Interviewer: A histidine sits on a loop of our target, beside a patch of largely nonpolar side chains. The protein is elongation factor Ts from the Parcubacteria group, possibly just one domain of it, and the binder is a 77-residue minibinder.

Target sequence: MVDLTLLKQLREQTDVSVGACKMALEKAGGDLKRAAEILREEGNKIAEKKAVRPTGIGIVEAYVHTTQRVGALLEIRSETDFVARNPEFKKLAHDITMHITASAPESVAALLDQPFIKDESKSVGTLLTEAIARFGENIQITQFSRFEI

Starting binder: MTIEEIEELLAYLKELQKKGYDPEKIEKVLRKKPMYNDPTVKEFIKNAKAKDEDDAVFKLFYFKNELKAMLAEKKAQ

Predicted complex (target, then binder):
Amino acid sequence: MVDLTLLKQLREQTDVSVGACKMALEKAGGDLKRAAEILREEGNKIAEKKAVRPTGIGIVEAYVHTTQRVGALLEIRSETDFVARNPEFKKLAHDITMHITASAPESVAALLDQPFIKDESKSVGTLLTEAIARFGENIQITQFSRFEI
Amino acid sequence: MTIEEIEELLAYLKELQKKGYDPEKIEKVLRKKPMYNDPTVKEFIKNAKAKDEDDAVFKLFYFKNELKAMLAEKKAQ
């Protein structure tokens, strides 16, 4: 039997579905730390499996810094319009576009290796892998353009 | 700026990331430092007021990257 208090804590901590959190707690024998580790490992496996899936939809996101001397456009794609219109997906797109504007990566490959502006403990690539796991769909950064005067 | 001045600024920005972004305190602190009149420092101070938290994060990160580039260039000489 899964402790409802632990289930709520794990869900708040990980933002993973109730069903997945419940299964992780069962596998962990009610240990919250171990359940979170199980979810992280499963998320990595899911993201790896989904990363080869084609993406046909997405959004274009824009950021222009308040000085109006630097800005960027980002093309970021998903498998479905449902994810592309999700506020959390739009927030991801905004954060990555702001990062591109600030950090001036030379390519998508370089961007993915950069420490993320809002959490330098993870790369942008790791951020994307986590998003793929969270949304359950492939997500691709396909291109960007940046100007600075 | 000298290498020592750039390193001093980078150390300050690292502490600022931990303690929080406060434009009035930043200006007050930098006014007392020897590199205060450097154009890069003046530009940062001029634009220190942030619209929101994202703008503050951007401004801090952008300045830090400018300083790191300056440092790398001077160490290569």

How do the two meet?

Designer: Every structure and binding effect here comes from a computer prediction, with nothing measured. That histidine is the target's H65, and it donates or accepts a hydrogen bond with the binder's D55. Along the same binder helix, helix 4, F58 lies against the target's Y63, H65, T101 and A102, and F61 covers its A102, S103 and I117. The binder's D54 and K64 form salt bridges with the target's K118 and E120, respectively.

Interviewer: Is mutating the binder with Q17L+V57A good or bad for binding?

Designer: Good, the prediction says. On helix 1, Q17 only grazes the target's E120, whereas leucine rests against its K118, whose long hydrocarbon stem can suit a nonpolar partner. On helix 4, alanine keeps valine's contact with the target's I117. The binder's D54 gains the target's Y63, while its K59 and Y62 lose contacts. Neither mutation can take sole credit, and both enter the current lead.

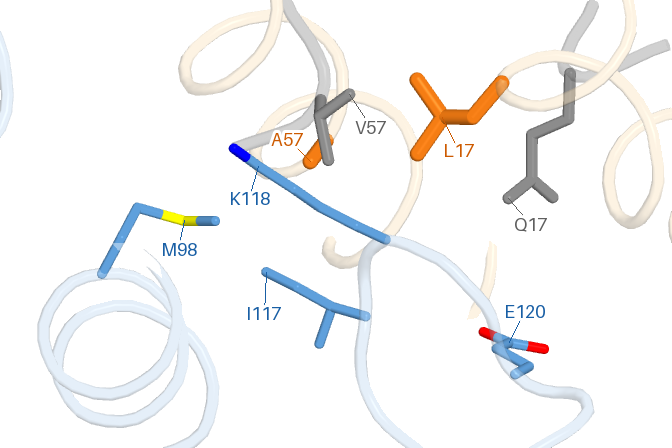
Q17L+V57A near the target's M98, I117, K118 and E120, with old side chains gray, new ones orange and target residues blue. Here and below, any dashes link polar atoms that lie close in one sampled model; some don't hold up in repeat predictions, and the text doesn't count them.

Interviewer: Does F58I sacrifice binding strength?

Designer: No, predicted strength improves. Isoleucine gives up the target's T101 but still meets its Y63, H65, M98 and A102. I infer that a compact, branched side chain fits this patch more comfortably than a broad ring. F58I joins the lead.

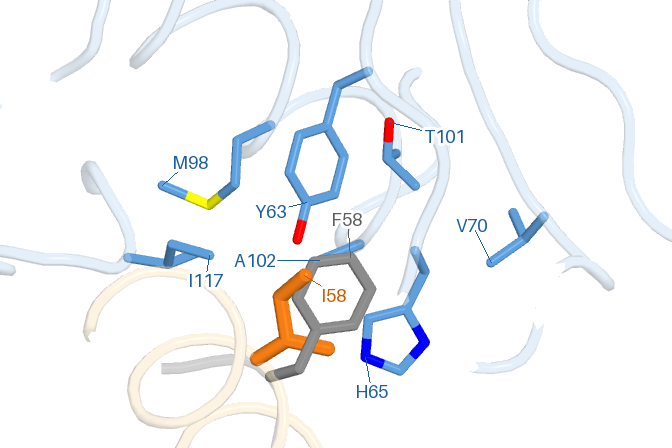
F58I among the target's Y63, H65, M98, T101 and A102.

Interviewer: Would E53P+D55E be a step backward for this binder?

Designer: Yes, modelled binding worsens greatly. E55 still touches the target's T66 but loses aspartate's hydrogen bond to H65, perhaps because the longer side chain overshoots. Proline gives up a faint contact with the target's K118 and may disturb helix 4. The binder's K51 also leaves the target's T66, and its F61 leaves S103. The lead stays as it is.

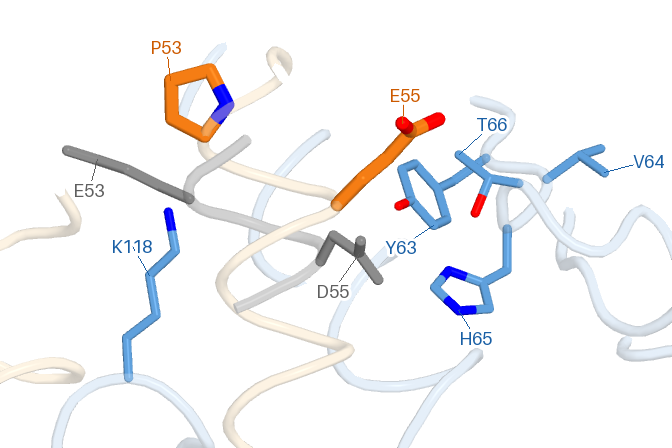
E53P+D55E beside the target's H65, T66 and K118.

Interviewer: Is D55L+I58Y good or bad?

Designer: Very bad in the prediction, which no longer places the binder reliably. Leucine cannot supply D55's hydrogen bond to the target's H65, and tyrosine puts a large, polar-tipped ring where isoleucine fits against Y63 and M98. Either could be responsible.

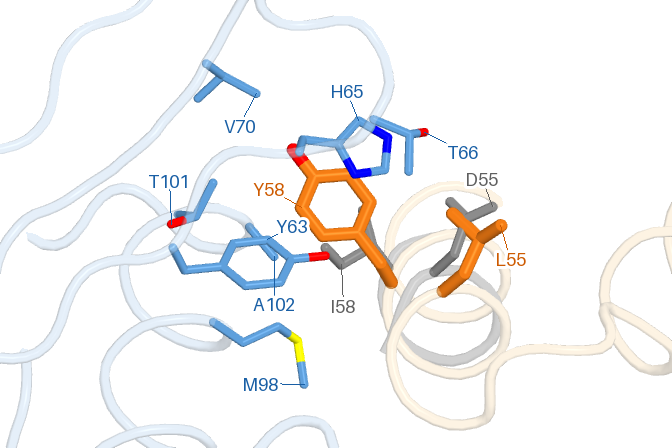
D55L+I58Y with the target's Y63, H65, T66 and M98.

Interviewer: Does D54H+I58L+K68Y cost binding strength?

Designer: Yes, a great deal of predicted strength, and the binding arrangement becomes uncertain. In the lead, D54 hydrogen bonds to the target's H94 and pairs with its K118, and histidine lacks the negative charge for that pairing. Leucine reshapes the side chain facing the target's Y63 and M98, while K68 only brushes its E120 to begin with. I suspect the lost charge, but cannot separate the mutations.

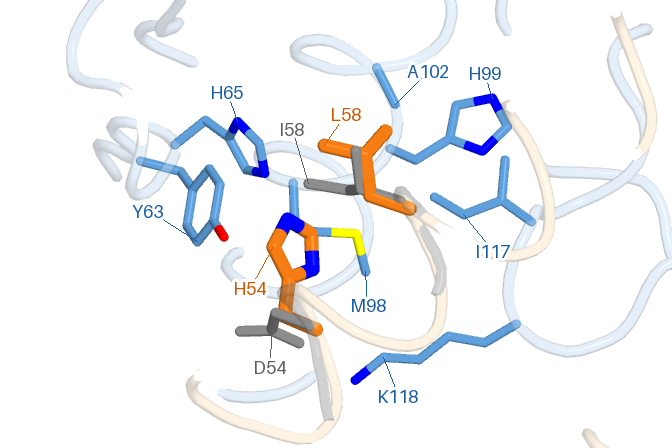
D54H+I58L, laid onto the earlier design's pose, near the target's Y63, H65, M98 and K118.

Interviewer: Would L17E+D54Q+F61Y set the binder back?

Designer: Yes, a long way by the model's estimate, with no dependable geometry to inspect. Glutamine can hydrogen bond but cannot replace D54's salt bridge to the target's K118. Glutamate removes the leucine resting on that same lysine, and tyrosine adds a hydroxyl to the ring covering the target's A102 and I117. Any of these might contribute.

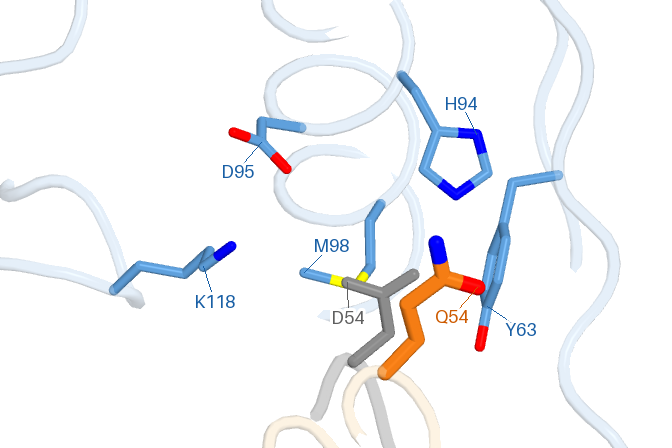
D54Q beside the target's Y63, H94, D95, M98 and K118.

Interviewer: Good or bad for binding: L17Y+D54H+F61Y?

Designer: Predicted to be very bad, again without a trustworthy placement. Both L17 and D54 contact the target's K118 in the lead, and here one grows bulky while the other loses its charge. This candidate shares F61Y and the loss of aspartate with the previous one, so it cannot tell those suspects apart.

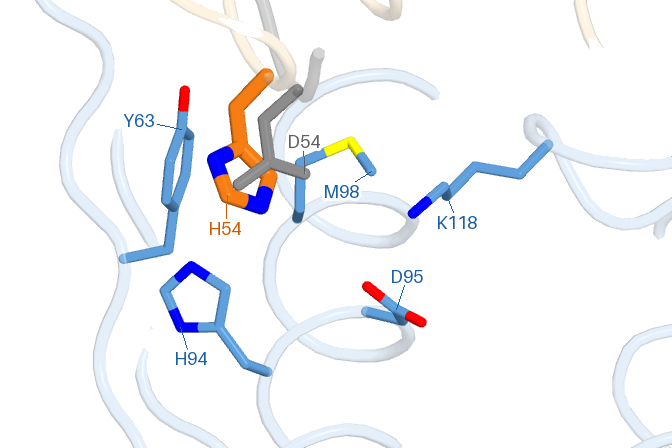
D54H near the target's H94, D95, M98 and K118.

Interviewer: Does F61G alone sacrifice strength?

Designer: Yes, computed strength falls sharply. The phenylalanine spans the target's A102, S103 and I117, while glycine hardly reaches A102 and I117. The binder's I58 picks up the target's T101, and its N65 hydrogen bonds to the backbone of A102, but these do not compensate. Losing the ring probably uncovers nonpolar surface, and glycine may also loosen the helix.

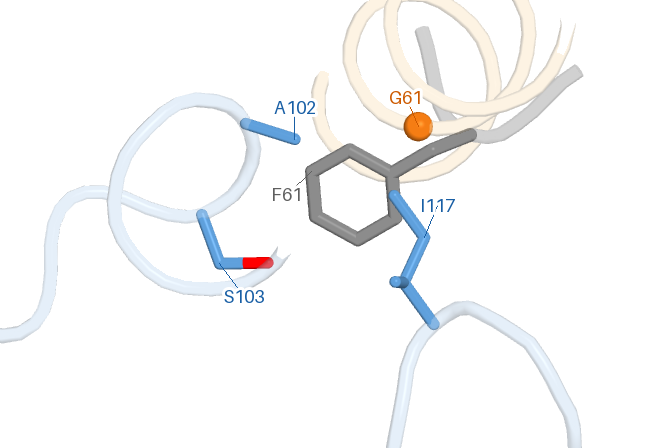
F61G opposite the target's A102, S103 and I117.

Interviewer: Would D54T+D55N+A57F be a step backward?

Designer: Yes, a large one in the model, which cannot settle on how the proteins meet. Neutral residues replace the aspartates that bond to the target's H94, K118 and H65. Phenylalanine also brings a large ring to where alanine sits against the target's I117 and K118. Lost polar bonds and crowding are both plausible causes.

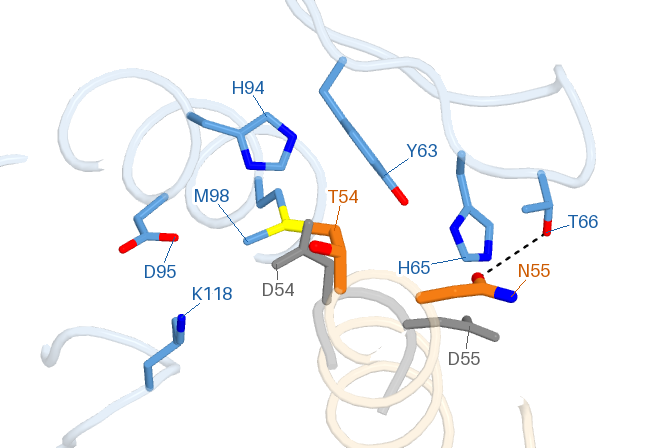
D54T+D55N near the target's H65, T66, H94 and K118.

Interviewer: Is K18A+Y62W+K64R good or bad for binding?

Designer: Good, as predicted. Y62 touches only the target's A102, whereas tryptophan also reaches its H65 and V70 and hydrogen bonds to the backbone of A102. Its broad ring and ring NH can serve both purposes. Arginine keeps the salt bridge to the target's E120, while alanine on helix 1 gives up one to its D119. The binder's D54 also rests less closely against the target's H94. Tryptophan looks the likeliest contributor, though it is not isolated here. All three mutations enter the lead.

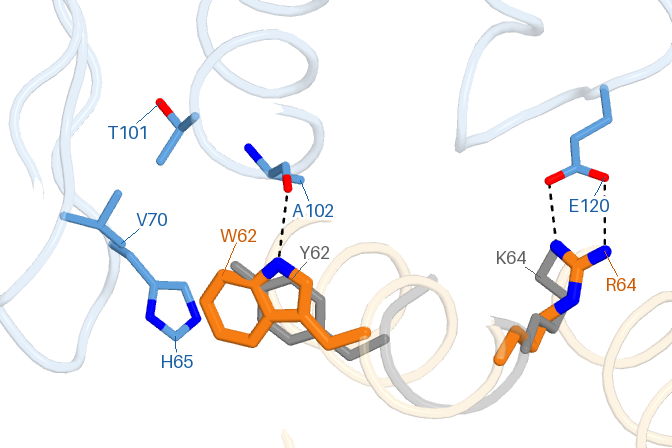
Y62W+K64R with the target's H65, V70, A102 and E120.

Interviewer: Does K14R+L17Q+W62L give up binding strength?

Designer: Yes, predicted binding is far weaker. Leucine at 62 keeps none of tryptophan's contacts. Q17 still rests on the target's K118 and adds hydrogen bonds to the backbone of I117 and K118, and the binder's K68 pairs with the target's E120, yet these gains fall short. Position 14, on helix 1, makes no lasting contact either way. Losing tryptophan is my leading explanation.

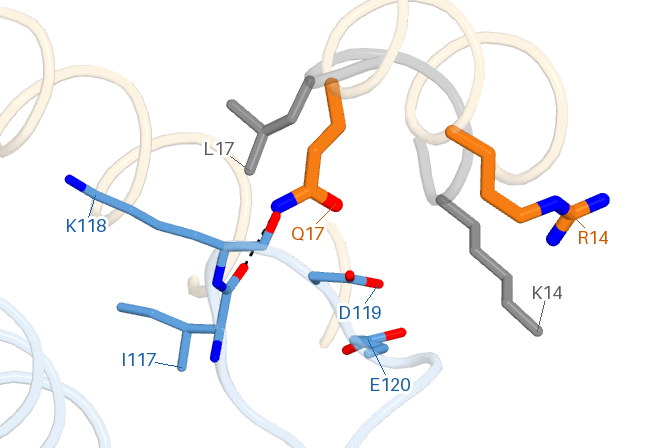
K14R+L17Q near the target's I117, K118, D119 and E120.

Interviewer: Would K14R+D54Y+A57V move the binder backward?

Designer: Yes, modelled binding drops steeply. Tyrosine lies against the target's Y63, H94 and M98 and hydrogen bonds to D95, relieving the closeness of like charges there. But the hydrogen bond to H94 and the salt bridge to K118 disappear. Valine keeps the target's I117 and trades K118 for M98, while R14 stays out of contact. New bonds from the binder's E53 to K118 and from its D55 to the target's T66 don't rescue it. Aspartate's partners may matter more than its repulsion, though the mutation is not isolated.

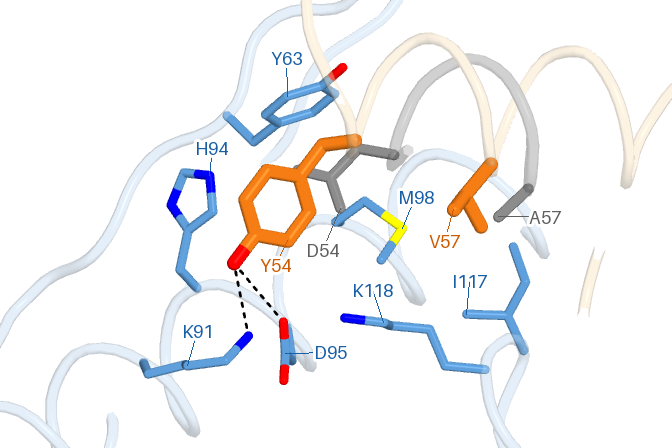
D54Y+A57V among the target's Y63, H94, D95, M98, I117 and K118.

Interviewer: And K14R+L17E, good or bad?

Designer: Bad, by a wide predicted margin. One might expect glutamate to pair with the target's K118, but it loses leucine's contact and forms no stable replacement. The binder's D55 does gain a hydrogen bond to the target's T66. The loss of leucine may explain the result, but K14R is never tested alone, so an indirect effect remains possible.

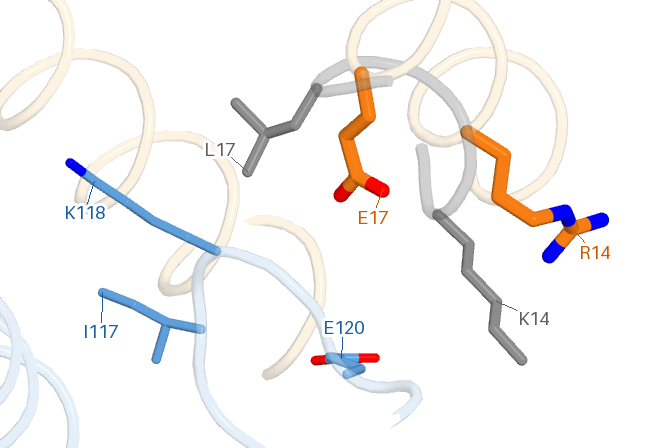
K14R+L17E near the target's I117, K118 and E120.

Interviewer: Does K51L+W62S sacrifice binding strength?

Designer: Yes, the expected loss is large. Serine reaches none of tryptophan's partners, the target's H65, V70 and A102. Leucine in the binder's loop loses K51's contact with the target's T66. The binder's D55 rearranges too, bonding to the target's Y63 and holding H65 through its own backbone instead. As with leucine at 62, the result suggests a need for a large ring there, although other mutations accompany both.

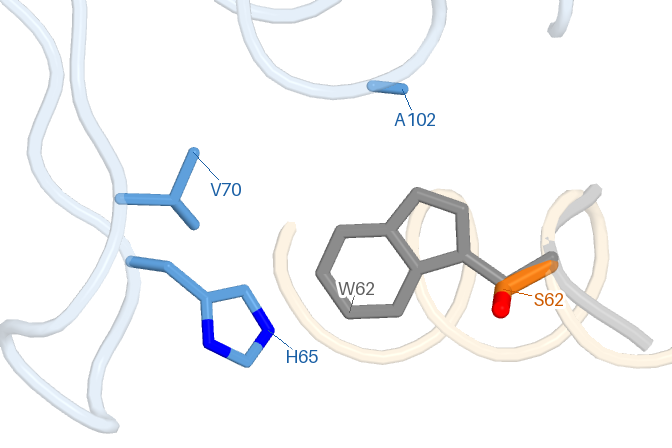
W62S opposite the target's H65, V70 and A102.

Interviewer: Would F61L be a step backward?

Designer: Yes, predicted binding is much worse, and the binder's placement becomes doubtful. Leucine is nonpolar too, but presumably lacks the reach and flat face that let phenylalanine cover the target's A102, S103 and I117. Together with glycine, this single mutation suggests that size and shape matter here.

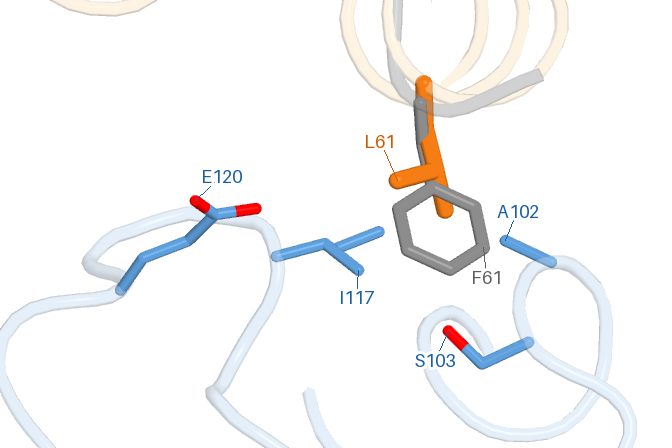
F61L near the target's A102, S103 and I117.

Interviewer: Is R64K good or bad for binding?

Designer: Neither, as predicted binding is about the same. Both side chains form the salt bridge with the target's E120, so the lead keeps arginine. This suggests that K64R contributes little to the gain from K18A+Y62W+K64R.

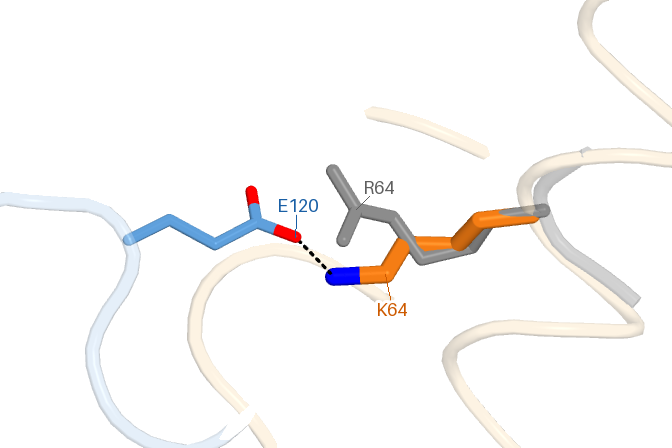
R64K beside the target's E120.

Interviewer: Which design comes out best overall?

Designer: The one carrying Q17L+K18A+V57A+F58I+Y62W+K64R. It is predicted to bind far better than the start, with a confidently modelled interface.

Final binder: MTIEEIEELLAYLKELLAKGYDPEKIEKVLRKKPMYNDPTVKEFIKNAKAKDEDDAAIKLFWFRNELKAMLAEKKAQ

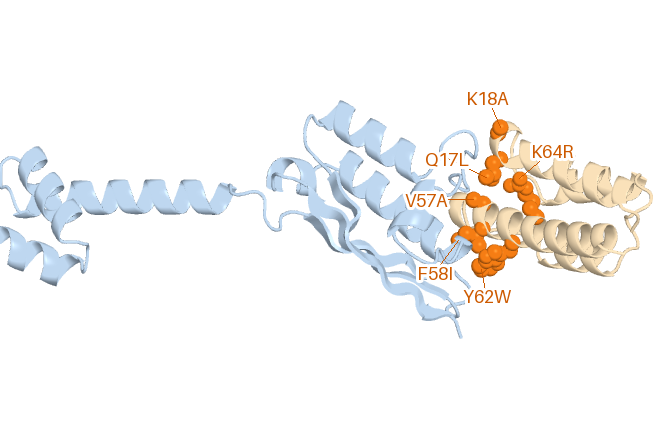
The whole final complex, with the target pale blue, the binder pale orange and the side chains that differ from the start as orange spheres.

Interviewer: So what does this target want from a binder?

Designer: The predictions favor a helix with carefully sized nonpolar side chains. Single mutations give the clearest evidence: isoleucine at binder position 58, against the target's Y63, H65, M98 and A102, and phenylalanine at 61, over its A102, S103 and I117. Combined mutations point to tryptophan at 62 for the target's H65, V70 and A102 backbone, alanine at 57 beside its I117, and leucine at 17 against its K118.

Around that core, they favor aspartate at binder position 54 for the target's H94 and K118, and aspartate at 55 for its H65. Either lysine or arginine serves at 64, opposite the target's E120. They argue against shrinking 61 or 62 and, less certainly, against replacing either aspartate, adding bulk at 57 or putting an acid at 17.